# Shaping a minibinder against a fungal DUF952 protein

A phenylalanine on one of the target's helices, with a second phenylalanine right beside it, offers a broad, oily surface for a binder to grip. The target is a DUF952 domain-containing protein from Dikarya, and its partner here is a 64-residue minibinder that meets it with two helices.

Target sequence: MAEPDPLKPTYVYKLTPSTTPPPSPLPSILPVSPLDRSSGFIHLSTSLQVLNTLKFFFPSDPKVFVLRIPYSGDVEKNIRWEDPKAEVCGPRGGEGMFPHLYNGLKLGEDEVDSVRVLERDLDKEDGWEEALKNAEGWLVY

Starting binder: GSEEELQALWELFESGYYAYMRRMAELRRNGNATAEAEERVERAFREFQEEFRAALRRWKEENQ

Structure prediction before any mutation:
Amino acid sequence: MAEPDPLKPTYVYKLTPSTTPPPSPLPSILPVSPLDRSSGFIHLSTSLQVLNTLKFFFPSDPKVFVLRIPYSGDVEKNIRWEDPKAEVCGPRGGEGMFPHLYNGLKLGEDEVDSVRVLERDLDKEDGWEEALKNAEGWLVY
Amino acid sequence: GSEEELQALWELFESGYYAYMRRMAELRRNGNATAEAEERVERAFREFQEEFRAALRRWKEENQ
Repeated sequence: MAEPDPLKPTYVYKLTPSTTPPPSPLPSILPVSPLDRSSGFIHLSTSLQVLNTLKFFFPSDPKVFVLRIPYSGDVEKNIRWEDPKAEVCGPRGGEGMFPHLYNGLKLGEDEVDSVRVLERDLDKEDGWEEALKNAEGWLVY
Repeated sequence: GSEEELQALWELFESGYYAYMRRMAELRRNGNATAEAEERVERAFREFQEEFRAALRRWKEENQ
């Protein structure tokens, strides 16, 4: 299976643990995660990157909140597509490039258009695969 | 501190994922994408995931 050509995504996604559920309705600025504070930018995922992020960072979580963020306007202008150490910029959606949002750590109602809960069966090895299949119509590239 | 260690774990995850994507892409571009070659790359990635999960668990135990 060849890797997909670099493409402009429609959305990018922020995964948050169920222990810090986003308030409903969303505030203008959500509390900054320890990861993003330490990095100096907001870590985001494309729809193609979500599964592995879940499997690696949320292996023991029964559910995760996902914030869907349109890739347009100020968000698009402030995303850098970078390698893991933020040392090289690459093409949008490129092989091994991760979307990092450099907007002063602002994430809230102005950026997010939808919030979804992903729930998985902790007893299944492929529980996140099932959760994503159930969300496939929402989790658009 | 613990936030910096979490950032280091995140960078480790992304680096392993980056390497996996690059290896698969190289197989495809070079015409070497046999089932056996792809399985070797997939197995390496699963082994990395297991090691990563252990590291993340240790971080959580030390910081909770």

All structures and binding effects here are computed, and none has been tested in an experiment. In each round, a script makes a few swaps in the running best, which at first is the starting binder.

## Round 1

Swapping W to Q at position 10 and L to Y at position 56 produces much looser predicted binding. The binder's W10 lies against target L35, H43, T53 and F57 and hydrogen-bonds to H43, while its L56 meets F57. The variant has no reliable pose, perhaps because glutamine cannot cover the indole's broad footprint.

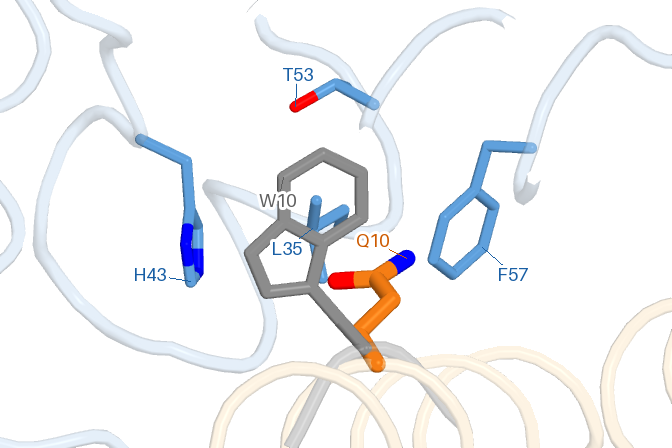
W to Q at position 10, overlaid on the earlier pose near L35, H43, T53 and F57, with the old side chain gray, the new one orange and target residues blue. Only one of the repeated predictions is pictured each time, with dashes for its possible hydrogen bonds; the description keeps to bonds found in a majority of the models.

## Round 2

I'd call E to D at position 3, A to V at 25 and F to N at 45 a heavy predicted loser. Binder E3 rests on target P34, A25 grazes E95, and F45 covers N52 and F56. The model cannot place the variant confidently. Losing a ring beside target F56 is one plausible cause.

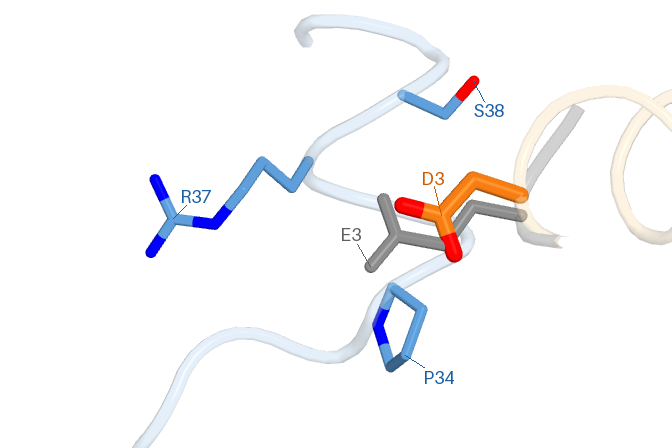
E to D at position 3, near target P34, R37 and S38.

## Round 3

The variant with F to V at position 13 and M to F at 21 behaves as a badly compromised binder in the model. Its placement is uncertain. Binder F13 spans target N52, T53, F56 and F57, a reach valine probably lacks. The other swap puts a rigid ring where M21 brushes target E95 and G96.

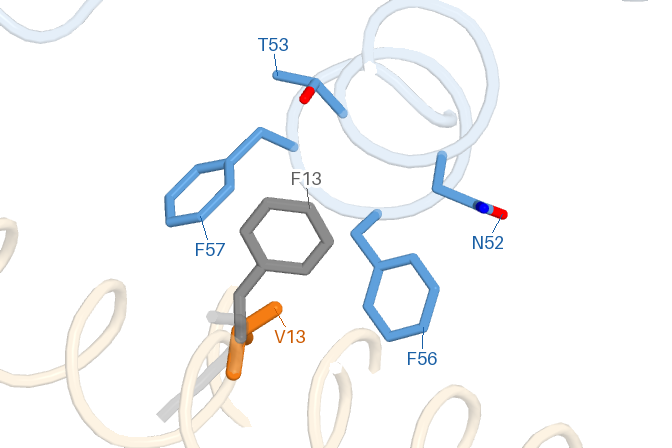
F to V at position 13, overlaid on the earlier pose by target N52, T53, F56 and F57.

## Round 4

Carrying E to R at position 11, E to I at 38 and Q to E at 49, the binder is predicted to be stronger than the running best. Binder E49 keeps glutamine's contacts with target K55 and F56, and its negative charge may suit the lysine. R11 only skims target P84, and position 38 stays clear of the interface.

Elsewhere, binder E14 gains a hydrogen bond to H100, F13 reaches F98 and Y17 reaches G96. Y17 loses its bond to the target's L48 backbone, and Q7 leaves S39. No single swap can claim the credit, and all three carry forward.

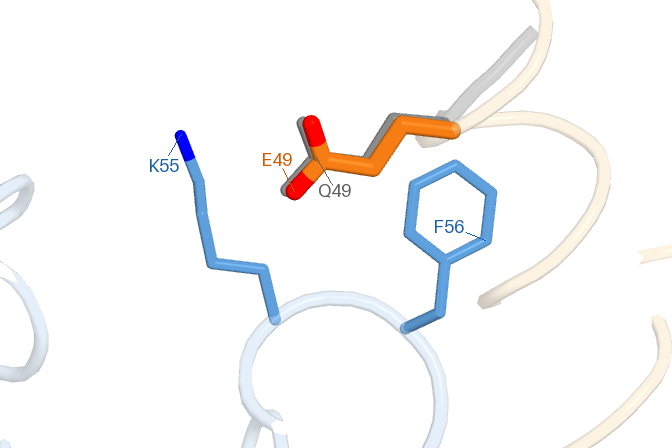
Q to E at position 49, beside target K55 and F56.

## Round 5

Swapping Q to V at position 7 and A to G at 25 produces tighter predicted binding. Valine gives up glutamine's hydrogen bond to target S38 but still leans on it, so that bond looks dispensable. Glycine, like alanine, hardly reaches target E95, though binder R29 picks up a salt bridge there. The contacts only partly explain the gain. Both swaps join the running best.

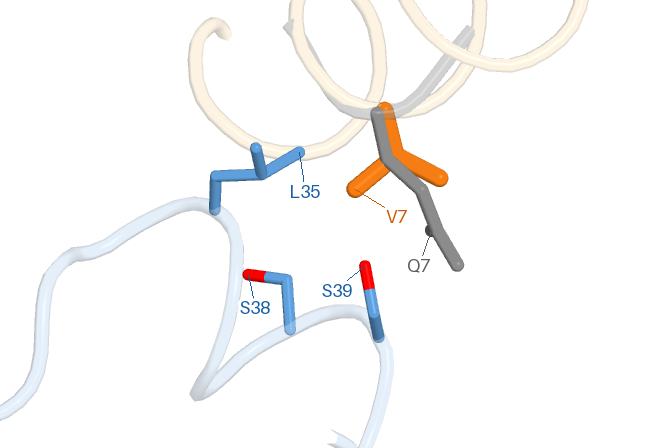
Q to V at position 7, near target L35, S38 and S39.

## Round 6

I'd call E to D at position 14 with Y to L at 18 a big loser for predicted binding. Binder E14 touches target F98 and hydrogen-bonds to H100, while Y18 spreads over D83, P84, G96 and M97. No convincing pose emerges, and both replacements may simply be too short.

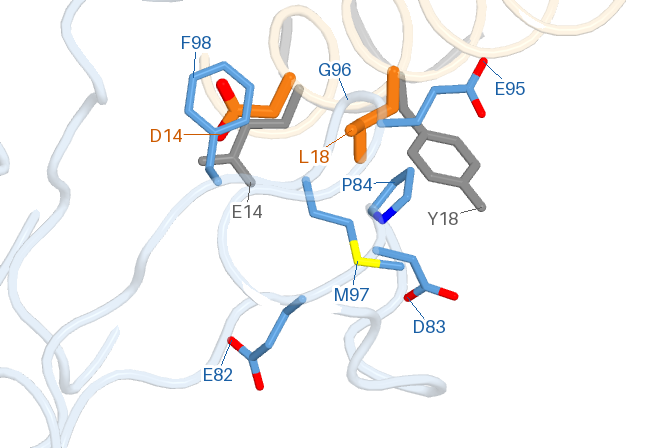
Y to L at position 18 and E to D at 14, overlaid on the earlier pose near target D83, P84, G96, M97 and F98.

## Round 7

The variant with E to S at position 14 and R to K at 28 models as a far poorer binder. It finds no dependable pose. Binder R28 only grazes the target's E3, so suspicion falls on position 14, where serine, like aspartate, may fall short of target H100.

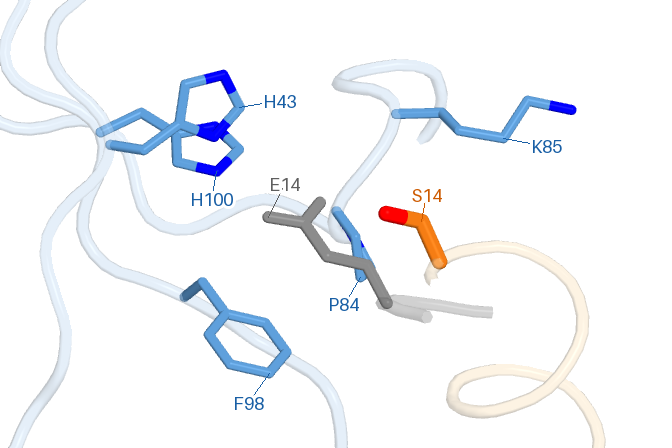
E to S at position 14, near target P84, F98 and H100.

## Round 8

Carrying L to E at position 9 and R to K at 28, the binder is expected to be much weaker. Its pose is unresolved. Binder L9 sits at the edge of target F57, where a charge could be unwelcome, but both original contacts are faint and explain little.

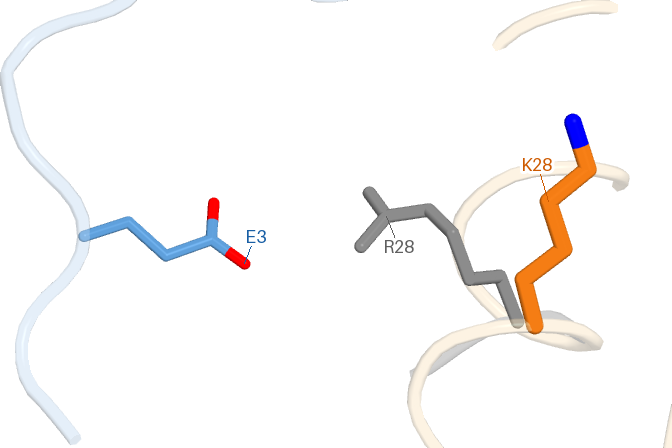
R to K at position 28, overlaid on the earlier pose near target E3.

## Round 9

Swapping R to K at position 28, R to F at 29 and F to R at 45 produces far looser computed binding. Binder positions 28 and 29 lose touch with the target, ending the salt bridge to E95. At 45, a ring on target N52 and F56 becomes a positive charge near K55, which probably repels it. Binder E49 also loses K55, and new contacts from E14 to P84 and Y18 to E95 do not compensate.

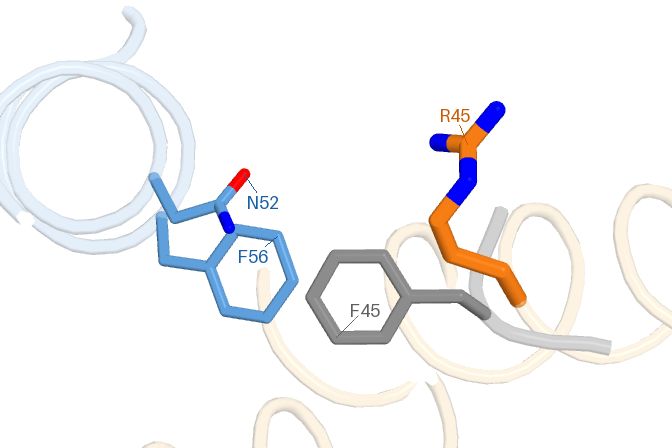
F to R at position 45, by target N52 and F56.

## Round 10

I'd call L to R at position 9, S to R at 15 and M to L at 21 a major predicted setback. Binder L9 borders target F57, S15 meets P84, and M21 now rests on E95 and G96. With no trustworthy pose, I can only suspect that the long arginines crowd the interface or that branched leucine fits poorly.

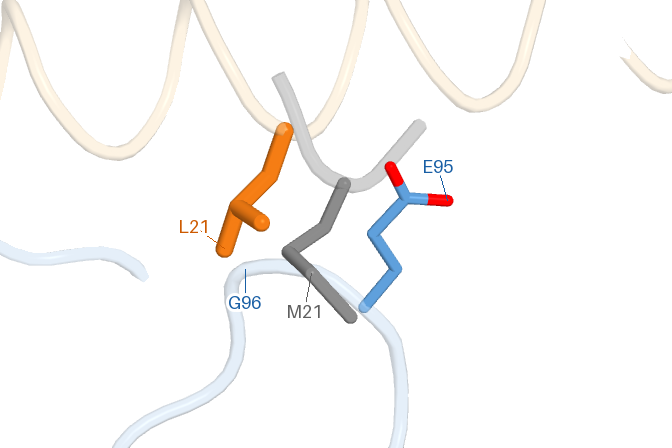
M to L at position 21, near target E95 and G96.

## Round 11

The variant with L to Q at position 6 and E to P at 26 behaves as a weaker binder in the model. Leucine makes a hydrophobic contact with target L35, whereas glutamine only brushes P34 and L35. Proline brings position 26 just within reach of target E95 but may strain the first helix. Binder L56 gains a contact with P59, apparently too little to help.

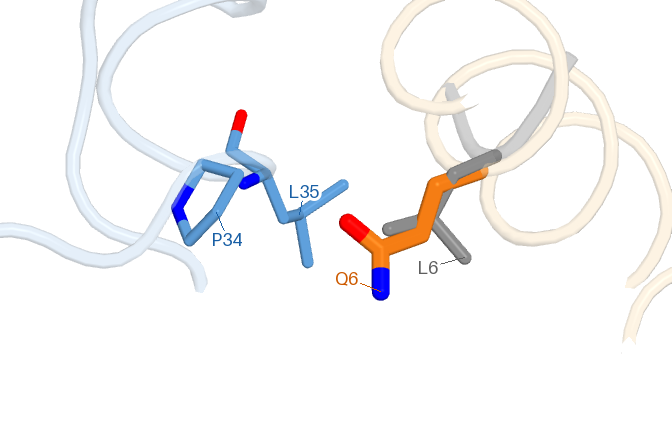
L to Q at position 6, beside target P34 and L35.

## Round 12

Carrying G to P at position 25, F to M at 48 and L to R at 56, the binder is predicted to be far weaker. No clear pose survives. Binder F48 and L56 cover target F56 and F57 respectively, so the swaps remove a ring and add a charge at an oily patch. Proline, replacing a glycine near target E95, may also bend the helix.

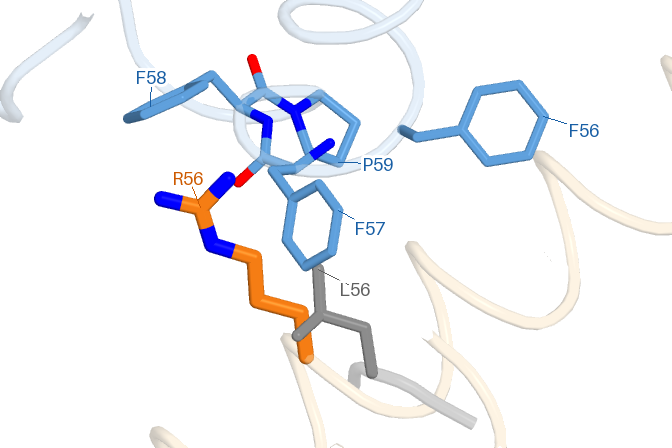
L to R at position 56, overlaid on the earlier pose near target F56, F57 and P59.

## Round 13

Swapping M to Q at position 21, R to E at 22 and R to K at 53 produces roughly equivalent predicted binding. Glutamine keeps methionine's contacts with target E95 and G96. Binder positions 22 and 29 lose their hold on E95, and lysine at 53 keeps P59 but drops arginine's hydrogen bond to the K55 backbone. These polar links therefore seem negotiable. The running best is unchanged.

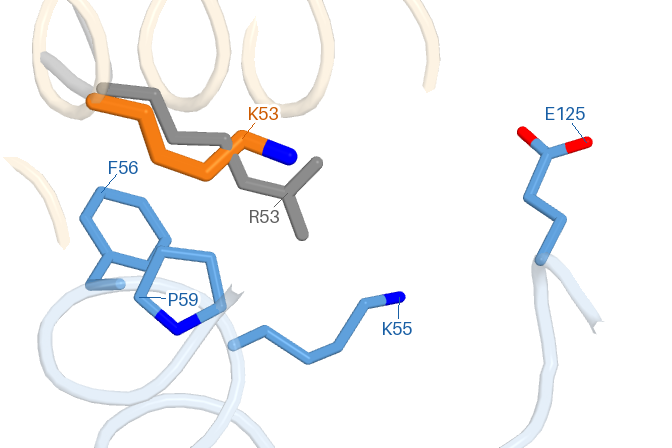
R to K at position 53, near target K55, F56 and P59.

## Round 14

I'd call E to D at position 26 with E to S at 49 a loser for predicted binding. Position 26 has no steady contact either way. Serine at 49 keeps target F56 but loses K55, consistent with a long acidic side chain being useful there. Binder W10 also loses its packing against H43.

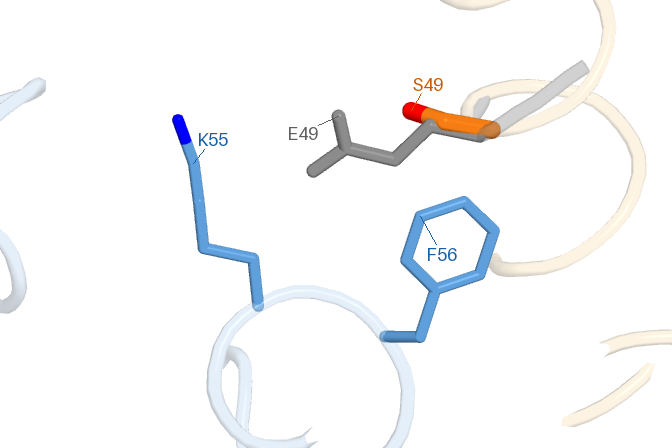
E to S at position 49, beside target K55 and F56.

## Round 15

The variant with Y to F at position 17, F to M at 48 and F to Q at 52 models as a severely compromised binder. Its position on the target is uncertain. Binder Y17, lying on target Q49, N52, G96 and F98, sheds only a hydroxyl. Losing both F48 and F52, which cover the target's F56 and F57 patch, seems the likelier cause.

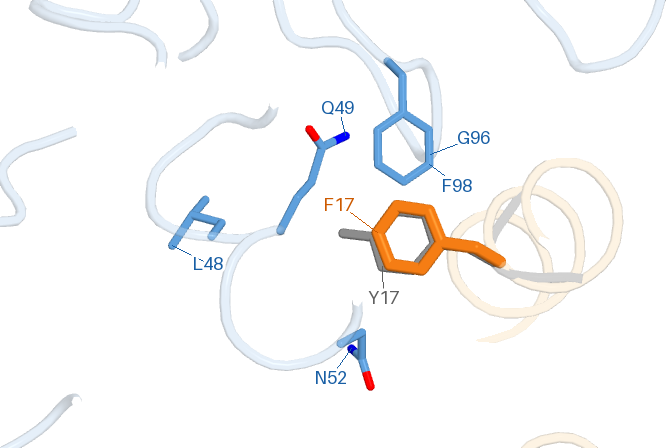
Y to F at position 17, overlaid on the earlier pose near target Q49, N52, G96 and F98.

## Round 16

Carrying S to L at position 15 and E to W at 49, the binder is expected to be much weaker. The model settles on no firm pose. Both swaps add bulk, one against target P84 and the other against K55 and F56, and tryptophan also removes the charge beside that lysine.

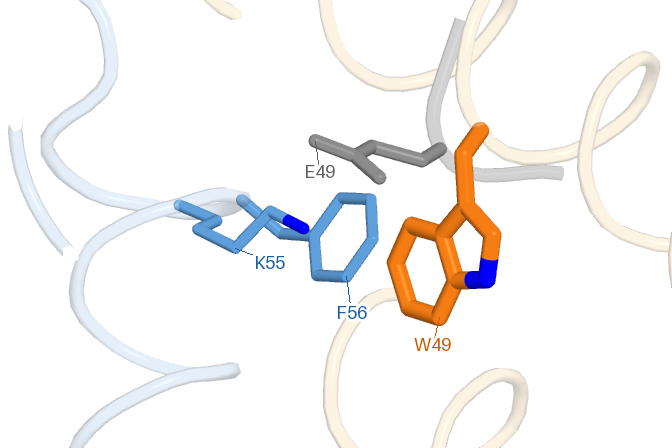
E to W at position 49, by target K55 and F56.

## Round 17

Swapping F to W at position 13 and R to D at 53 produces far looser predicted binding. There is no credible pose. Binder F13 nestles among target N52, T53, F56, F57 and F98, where tryptophan may be too large, just as valine may be too small. Aspartate might also miss target P59, which both arginine and lysine reach.

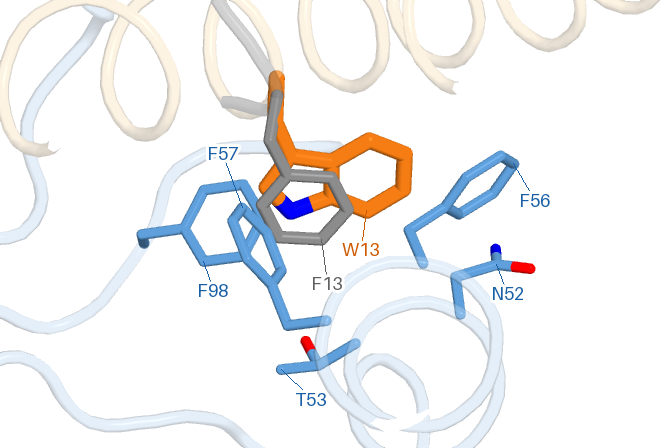
F to W at position 13, among target N52, T53, F56, F57 and F98.

## Round 18

I'd call E to L at position 3, W to Q at 10 and F to Y at 52 a heavy loser in the model. Again the pose is unreliable. Leucine cannot make the side-chain hydrogen bond from binder E3 to target S38, glutamine removes the indole beside H43, and tyrosine brings a hydroxyl to F56 and F57. Any of these could contribute.

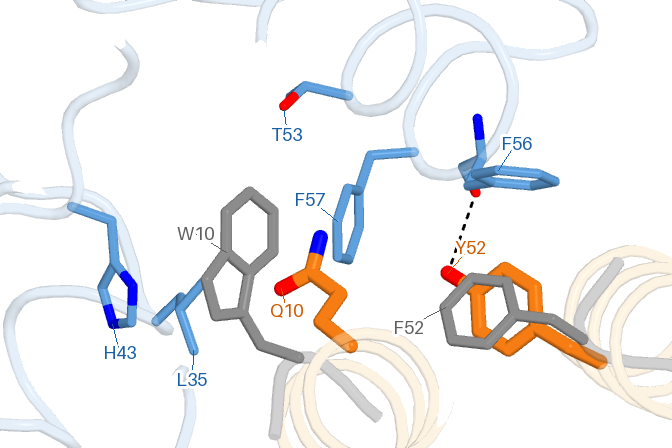
W to Q at position 10 and F to Y at 52, near target L35, H43, T53, F56 and F57.

## What this target wants

The overall best is the round 5 design, with V7, R11, G25, I38 and E49. Its modelled interface is confident, and its predicted binding is far better than the starting binder's.

Final binder: GSEEELVALWRLFESGYYAYMRRMGELRRNGNATAEAIERVERAFREFEEEFRAALRRWKEENQ

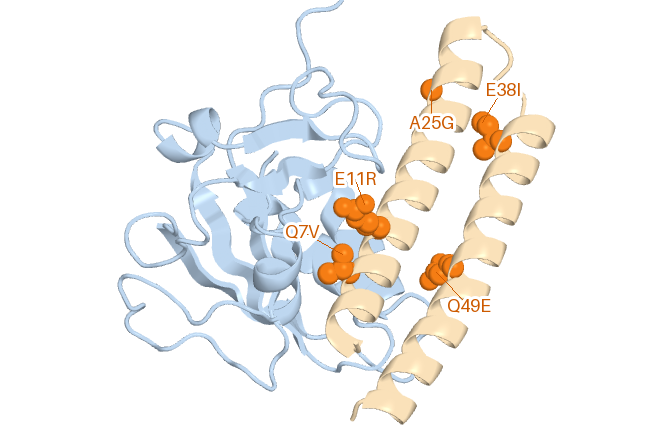
The final complex, with the target pale blue, the binder pale orange and side chains that differ from the start as orange spheres.

Because the swaps came in groups, the preferences at individual positions are inferences. The predictions favor a hydrophobic cover for target F56 and F57, made of phenylalanines at binder positions 13, 45, 48 and 52 and leucine at 56. On the first helix, they favor L6 against target L35, W10 against H43, and tyrosines at 17 and 18 along the target's G96 to F98 stretch.

Among polar residues, they favor glutamate at binder position 14 to reach target H100, and at 49 beside K55. Valine suits position 7, a small residue suits 15, and there is some latitude at 21, 22 and 53. They argue against shrinking or enlarging the central rings, putting charges on the oily patch, placing a positive residue at 45 near target K55, and adding proline within the first helix.